The target is ribonuclease inhibitor from Otophysi, possibly a single domain of it.

Target sequence: MILSSKKHPRSTVRLYDCGATDEDCASLTLALRSNPSHLRQLDLSLNKIGNSGVTLLSAVLEDPHCKLEKLRLSDCGVTDEGCAALVSALRSNPSHLKELNLSRNKLGQSGIKLLSDLKNDPHYKLKTLR

Starting minibinder sequence: MSLEEIIEKYLKENYDDMEKVKEIEGDFKLYIYRNKENKYVIFVSYEKELKGGKKRKPKMLVIESENPTEEEIKELENIARIFIEAVIELEEEQ

Folding the sequences together gives this model.
Amino acid sequence: MILSSKKHPRSTVRLYDCGATDEDCASLTLALRSNPSHLRQLDLSLNKIGNSGVTLLSAVLEDPHCKLEKLRLSDCGVTDEGCAALVSALRSNPSHLKELNLSRNKLGQSGIKLLSDLKNDPHYKLKTLR
Amino acid sequence: MSLEEIIEKYLKENYDDMEKVKEIEGDFKLYIYRNKENKYVIFVSYEKELKGGKKRKPKMLVIESENPTEEEIKELENIARIFIEAVIELEEEQ
């Protein structure tokens, strides 16, 4: 299958550590809405977008055309409320995500349980959860 | 650190032999780089000077793509433009 194999382009969208806010997440959601199928990796780590920012990004994650494989939100000011919104969005579109990084967020027991349940769900093919 | 220094550091840390293939400067700055392996990086950035001469960190989006078609690069550039134009519009309302 040499000549008929095509490598899918891999596109990573990253907000540089720039003091991005939840309003910047709204702008990013607008930009990504038109063609979410190009997105394979999204990294907003080190931007304090909070639960509000994560909730706005849920619209992209819920789109069945979204084929995101990696989501990194390390140290983003996410708590159990944002984690709940994120998990709900991922469950509505379960087929592609392989890596989720929420390290360095202040999650309580309910957030940790939601993530543990997601990792243990055989419907998901999640390989890495932090 | 200037935008140019940030970009140079990013490219040196992650890629070999990147060359700038497109540049737009004006209300925002957009740069596209490519190397011999057909890897692309798009930088789009906006910096608004606040009242009193204080400067905010630039807002910057980085889009990386491996072996894209020309059409795919145009689509990624459009994502960058929509993002930064929305950022500018929101900040001008303040």

All structures and outcomes here are computed predictions, not measurements.

Problem: How does the starting design respond to M60Y + S65W, both in its fourth strand?

Solution: The calculation strongly disfavors this variant. Originally, binder M60 pairs backbones with target Y16 and rests against it, while binder S65 hydrogen-bonds to target S11. The variant cannot be placed reliably; either aromatic ring may be too bulky.

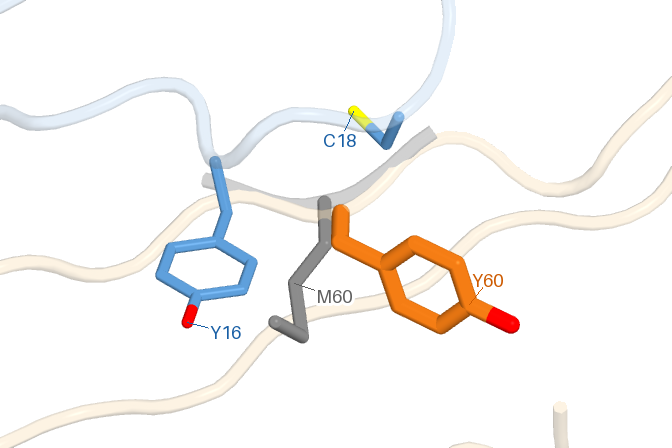
M60Y near target Y16 and C18, with the old side chain gray, the new one orange and target residues blue. Here and below, any dashes link polar atoms that lie close in one sampled model; the description keeps to bonds found in a majority of the models.

Problem: What about M60L + L61Q, on the same strand?

Solution: This pair is also heavily disfavored, with no dependable binding geometry. Binder L61 normally nestles against target V13, L15 and L28. Polar glutamine probably suits that hydrophobic patch poorly, though M60L may contribute.

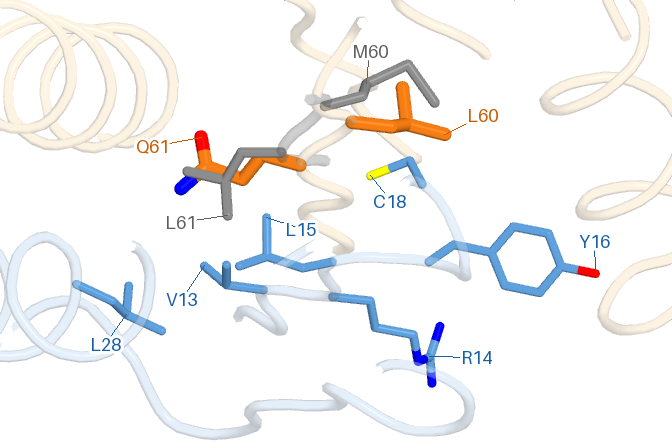
M60L + L61Q beside target V13, L15, Y16 and L28.

Problem: What does A86G do in the binder's second helix?

Solution: It is favored by the calculation and becomes the working design. Alanine leans on target S27, whereas glycine hardly reaches it. Elsewhere, binder Y10 settles against target R14, and binder S65 loses its hydrogen bond to target S11. Removing the methyl group may let the binder seat differently.

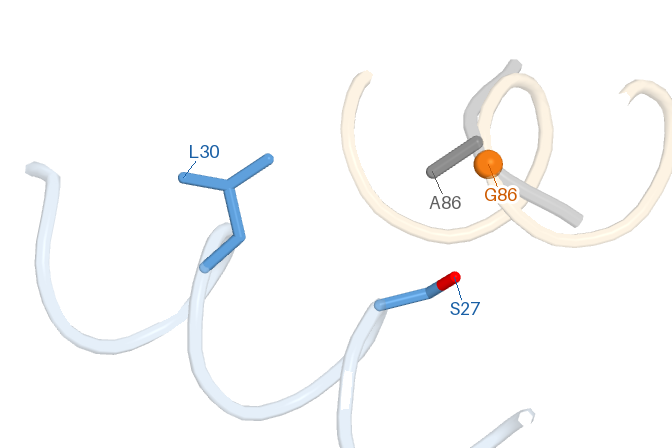
A86G opposite target S27 and L30.

Problem: What follows from S65A + L90I, in the fourth strand and second helix?

Solution: The calculation is indifferent, so the working design stays. Binder position 65 only grazes target R10 before and after, and isoleucine preserves leucine's contact with target E23.

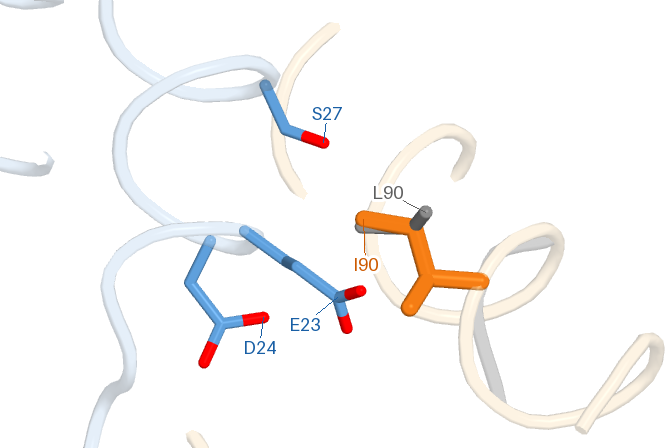
L90I near target E23, D24 and S27.

Problem: How does V62I fare in the fourth strand?

Solution: It comes out about level and is not kept. The backbone hydrogen bond to target R14 persists, and the longer side chain reaches target Y16, but that added contact brings no clear advantage.

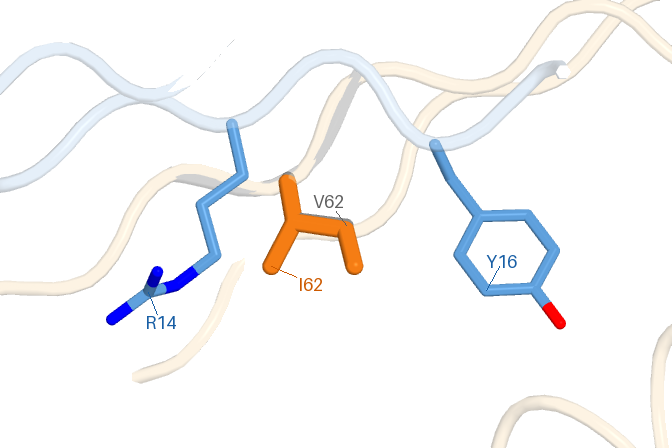
V62I alongside target R14 and Y16.

Problem: And L3I + V62I, which adds a mutation in the first helix?

Solution: The calculation favors the pair, and both mutations enter the working design. Binder I62 again bonds to target R14 and meets target Y16. Since V62I alone is neutral, L3I appears to matter, by itself or in combination. Binder position 3 makes no lasting target contact in either form, so the contacts do not explain why.

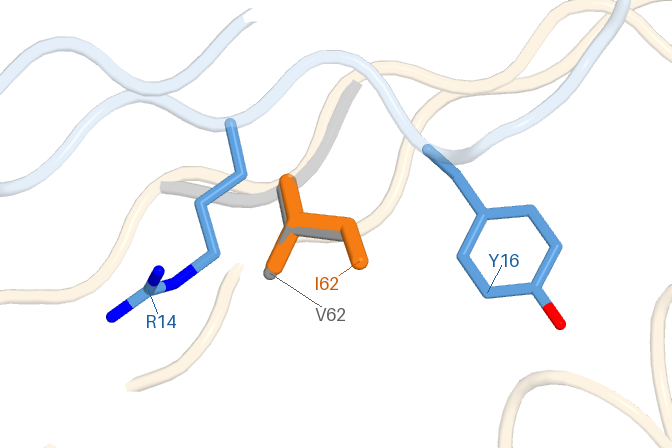
V62I with target R14 and Y16.

Problem: What happens with P58D + F83I, in the loop before the fourth strand and in the second helix?

Solution: The variant is strongly disfavored. Binder P58 only skims target C18, but binder F83 lies against target L15, S27 and L28. No trustworthy complex emerges after the change. Isoleucine may fail to fill the ring's space, or losing proline may loosen the loop.

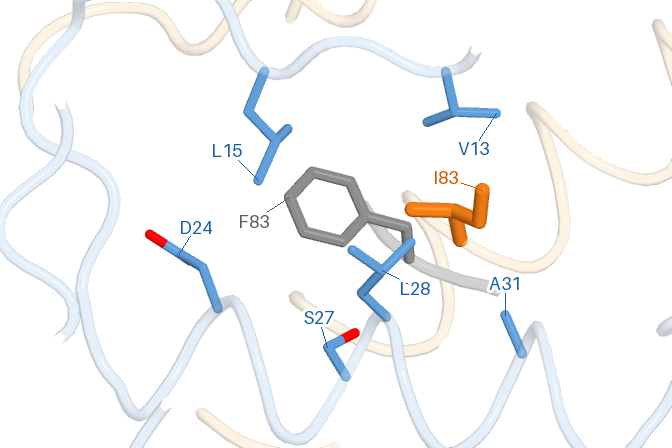
F83I among target L15, S27 and L28.

Problem: How does the second helix take L76K + F83L?

Solution: The calculation disfavors it by a wide margin and leaves the binder's placement uncertain. Binder L76 has little contact beyond brushing target S11, yet lysine there could disturb the binder's own packing. Leucine at binder position 83 remains hydrophobic but lacks the broad ring. Either mutation could be responsible.

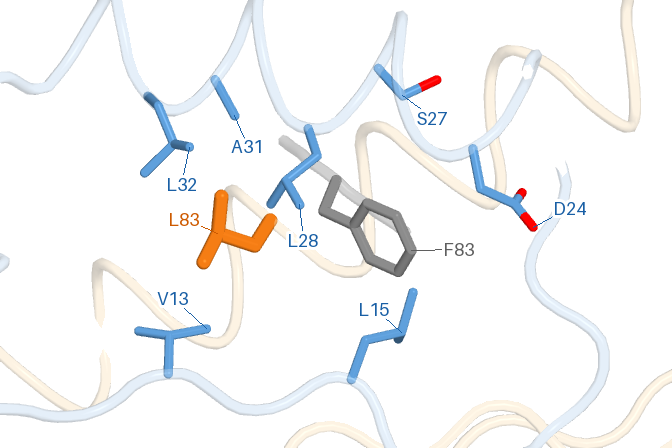
F83L facing target L15, S27, L28 and L32.

Problem: Does E72D, in the second helix, change the picture?

Solution: It is neither favored nor disfavored, and binder E72 stays. Glutamate touches target P9 and H38, while the shorter aspartate retains only P9, suggesting that this particular H38 contact is dispensable.

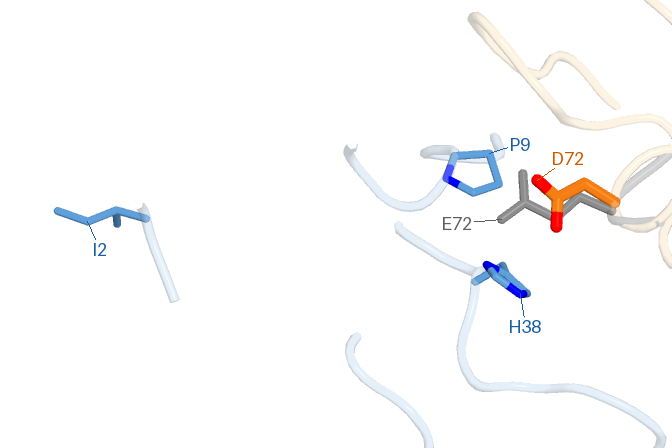
E72D near target P9 and H38.

Problem: Where does K57Y + F83K, another loop and helix pairing, lead?

Solution: It is sharply disfavored, and no reliable arrangement is found. In the working design, binder K57 forms a salt bridge with target D17, hydrogen-bonds to its backbone and touches target C18. Tyrosine removes that positive charge, while F83K puts a charge where the ring met target leucines. Both are plausible costs.

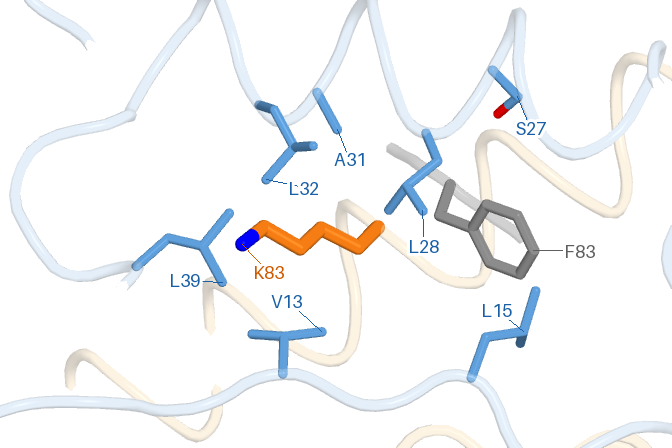
F83K amid target V13, L15, L28 and L32.

Problem: What of L61A + L76F, shrinking a strand residue and enlarging a helix residue?

Solution: The calculation strongly disfavors the trade. Binder F76 reaches target S11, H38 and L39, and new hydrogen bonds appear nearby. However, binder A61 gives up leucine's close fit with target V13, L15 and L28. Binder I6 also leaves target Y16, and binder K59 loses its salt bridge to target D24. The gains apparently cannot offset these losses.

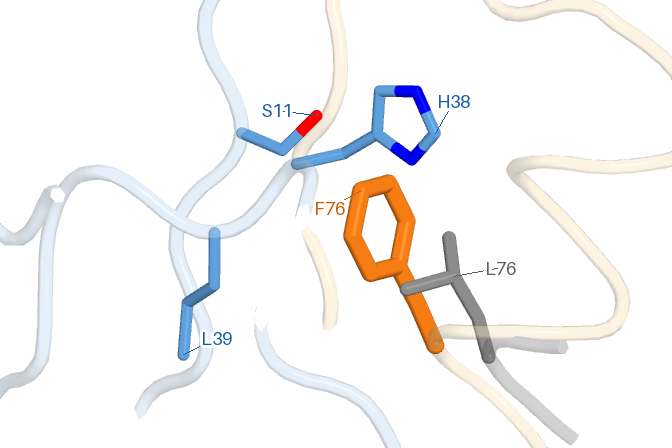
L76F beside target S11, H38 and L39.

Problem: What is the effect of E75N in the second helix?

Solution: The result is essentially unchanged, and the variant is set aside. Glutamate hydrogen-bonds to target N35 and H38, whereas asparagine merely brushes N35. Those bonds seem to add little, perhaps because water competes for them.

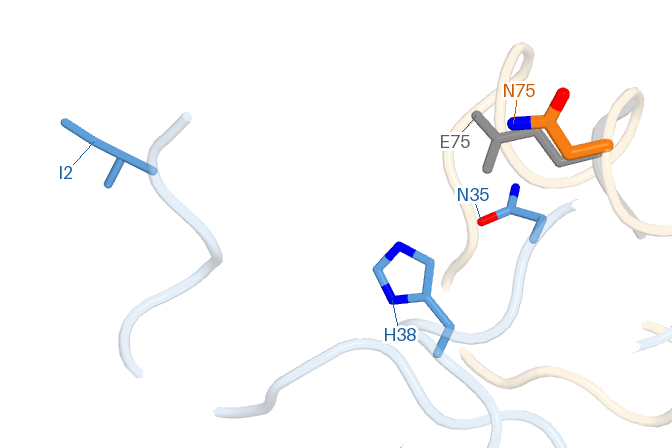
E75N near target N35 and H38.

Problem: Suppose that helix carries E75N + I82T instead?

Solution: This variant is favored and becomes the working design. Binder N75 now hydrogen-bonds to the backbone of target P36, and binder T82 keeps isoleucine's contacts with target L30 and A31. Binder E66 gains a backbone bond to target R10, while binder N67 and E72 meet target K7 and S37, respectively. Since E75N alone is neutral, the smaller threonine may permit this adjustment, possibly with the asparagine's help.

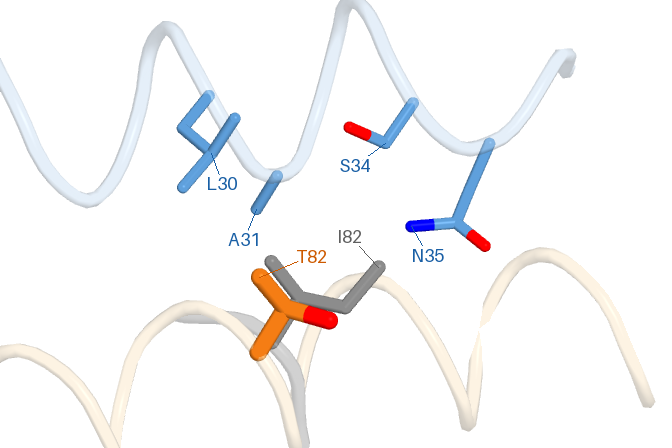
I82T opposite target L30, A31 and N35.

Problem: What comes of E66D + N67Q, where the fourth strand runs into a loop?

Solution: The calculation shows no real preference, and neither mutation is kept. The backbone bond to target R10 and the contact with target K7 fade, while binder S65 closes on target S11. This end of the interface appears adaptable.

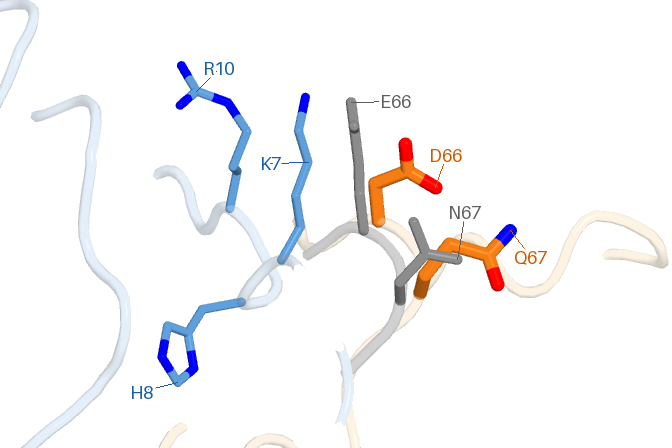
E66D + N67Q by target K7, H8 and R10.

Problem: How about N67A + G86A, which trims that loop residue and restores the helix's alanine?

Solution: The pair is disfavored. Binder A67 loses target K7, and binder A86 again presses on target S27. Binder N75 and T82 gain contacts with target N35, but binder K59 and E72 lose some with target A20, S37 and H38. This fits the earlier preference for glycine, although N67A may share the cost.

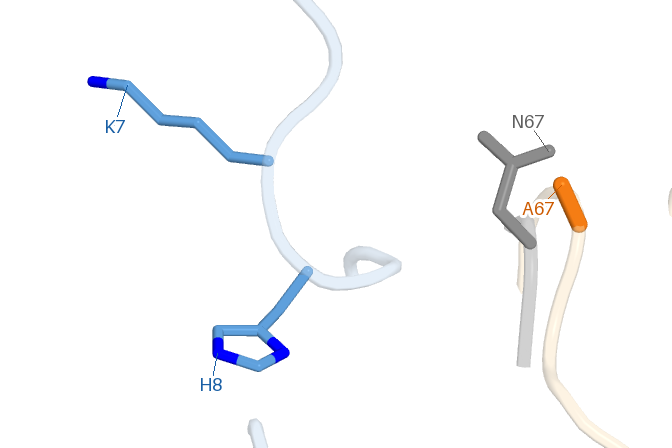
N67A near target K7 and H8.

Problem: What does K57E + I79H do, in the loop before the fourth strand and in the second helix?

Solution: It is heavily disfavored by the calculation, which finds no convincing complex. K57E replaces the positive partner of target D17 with a like charge. I79H puts a polar ring where isoleucine fits against target A31, L32 and N35. Repulsion, poor packing or both could explain the result.

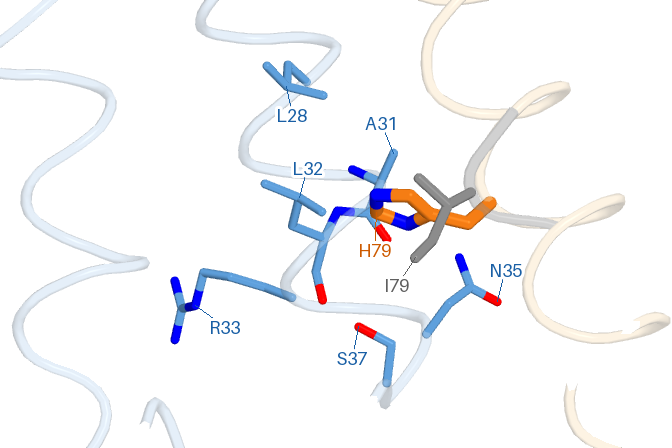
I79H overlaid on the working design's pose, near target A31, L32 and N35.

Problem: How does S65A + L76F fare, across the fourth strand and second helix?

Solution: The calculation disfavors it, so the working design stands. Binder position 65 remains marginal, and binder F76 keeps target S11 while adding target S37. Despite other gains at target N35 and H38, binder K59, N67 and E72 lose target A20, K7 and S37, respectively. S65A appears in an earlier neutral pair, which casts suspicion on the larger ring without isolating it.

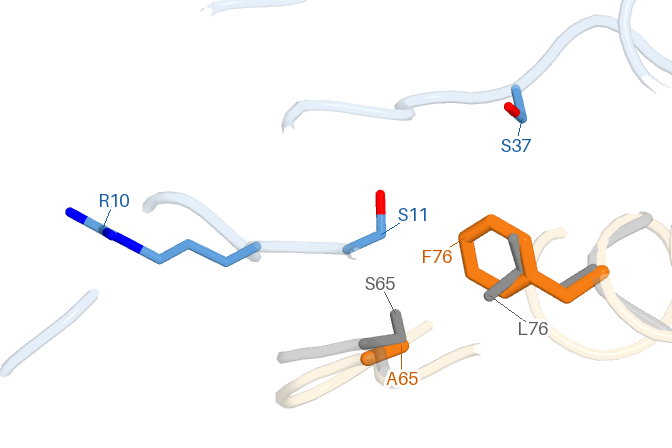
S65A + L76F beside target R10, S11 and S37.

The best design overall carries L3I + V62I + E75N + I82T + A86G and is strongly favored by the calculation over the start.

Final sequence: MSIEEIIEKYLKENYDDMEKVKEIEGDFKLYIYRNKENKYVIFVSYEKELKGGKKRKPKMLIIESENPTEEEIKNLENIARTFIEGVIELEEEQ

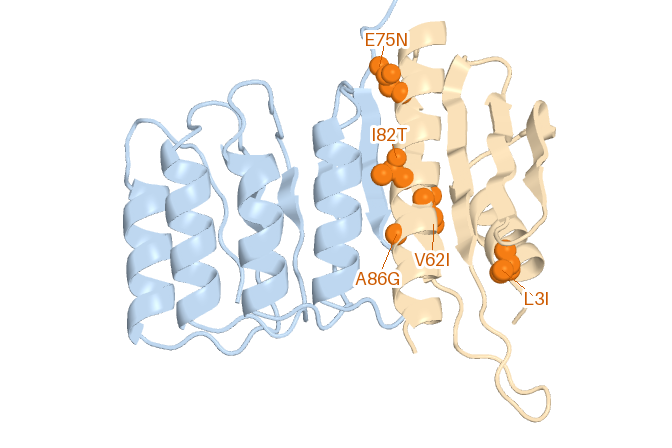
The final complex, with the target pale blue, the binder pale orange and side chains that differ from the start as orange spheres.

What, then, does this target want? The predictions favor a binder strand whose positions 60, 62 and 64 pair backbones with target Y16, R14 and T12. Beside it, they favor hydrophobic side chains: binder L61 and aromatic F83 against target L15 and L28, and binder I79 against target A31 and L32. Complementary charges border this core, with binder K57, K59 and E64 meeting target D17, D24 and R14, respectively.

On the binder, the predictions also prefer glycine at 86, I3 together with I62, and N75 together with T82, while tolerating conservative changes at 66, 67, 72 and 90. They disfavor variants that shrink the core residues or make them polar, remove the positive charge at 57, or put phenylalanine at 76, though each of these warnings rests on paired mutations. Added contacts alone do not guarantee better predicted binding.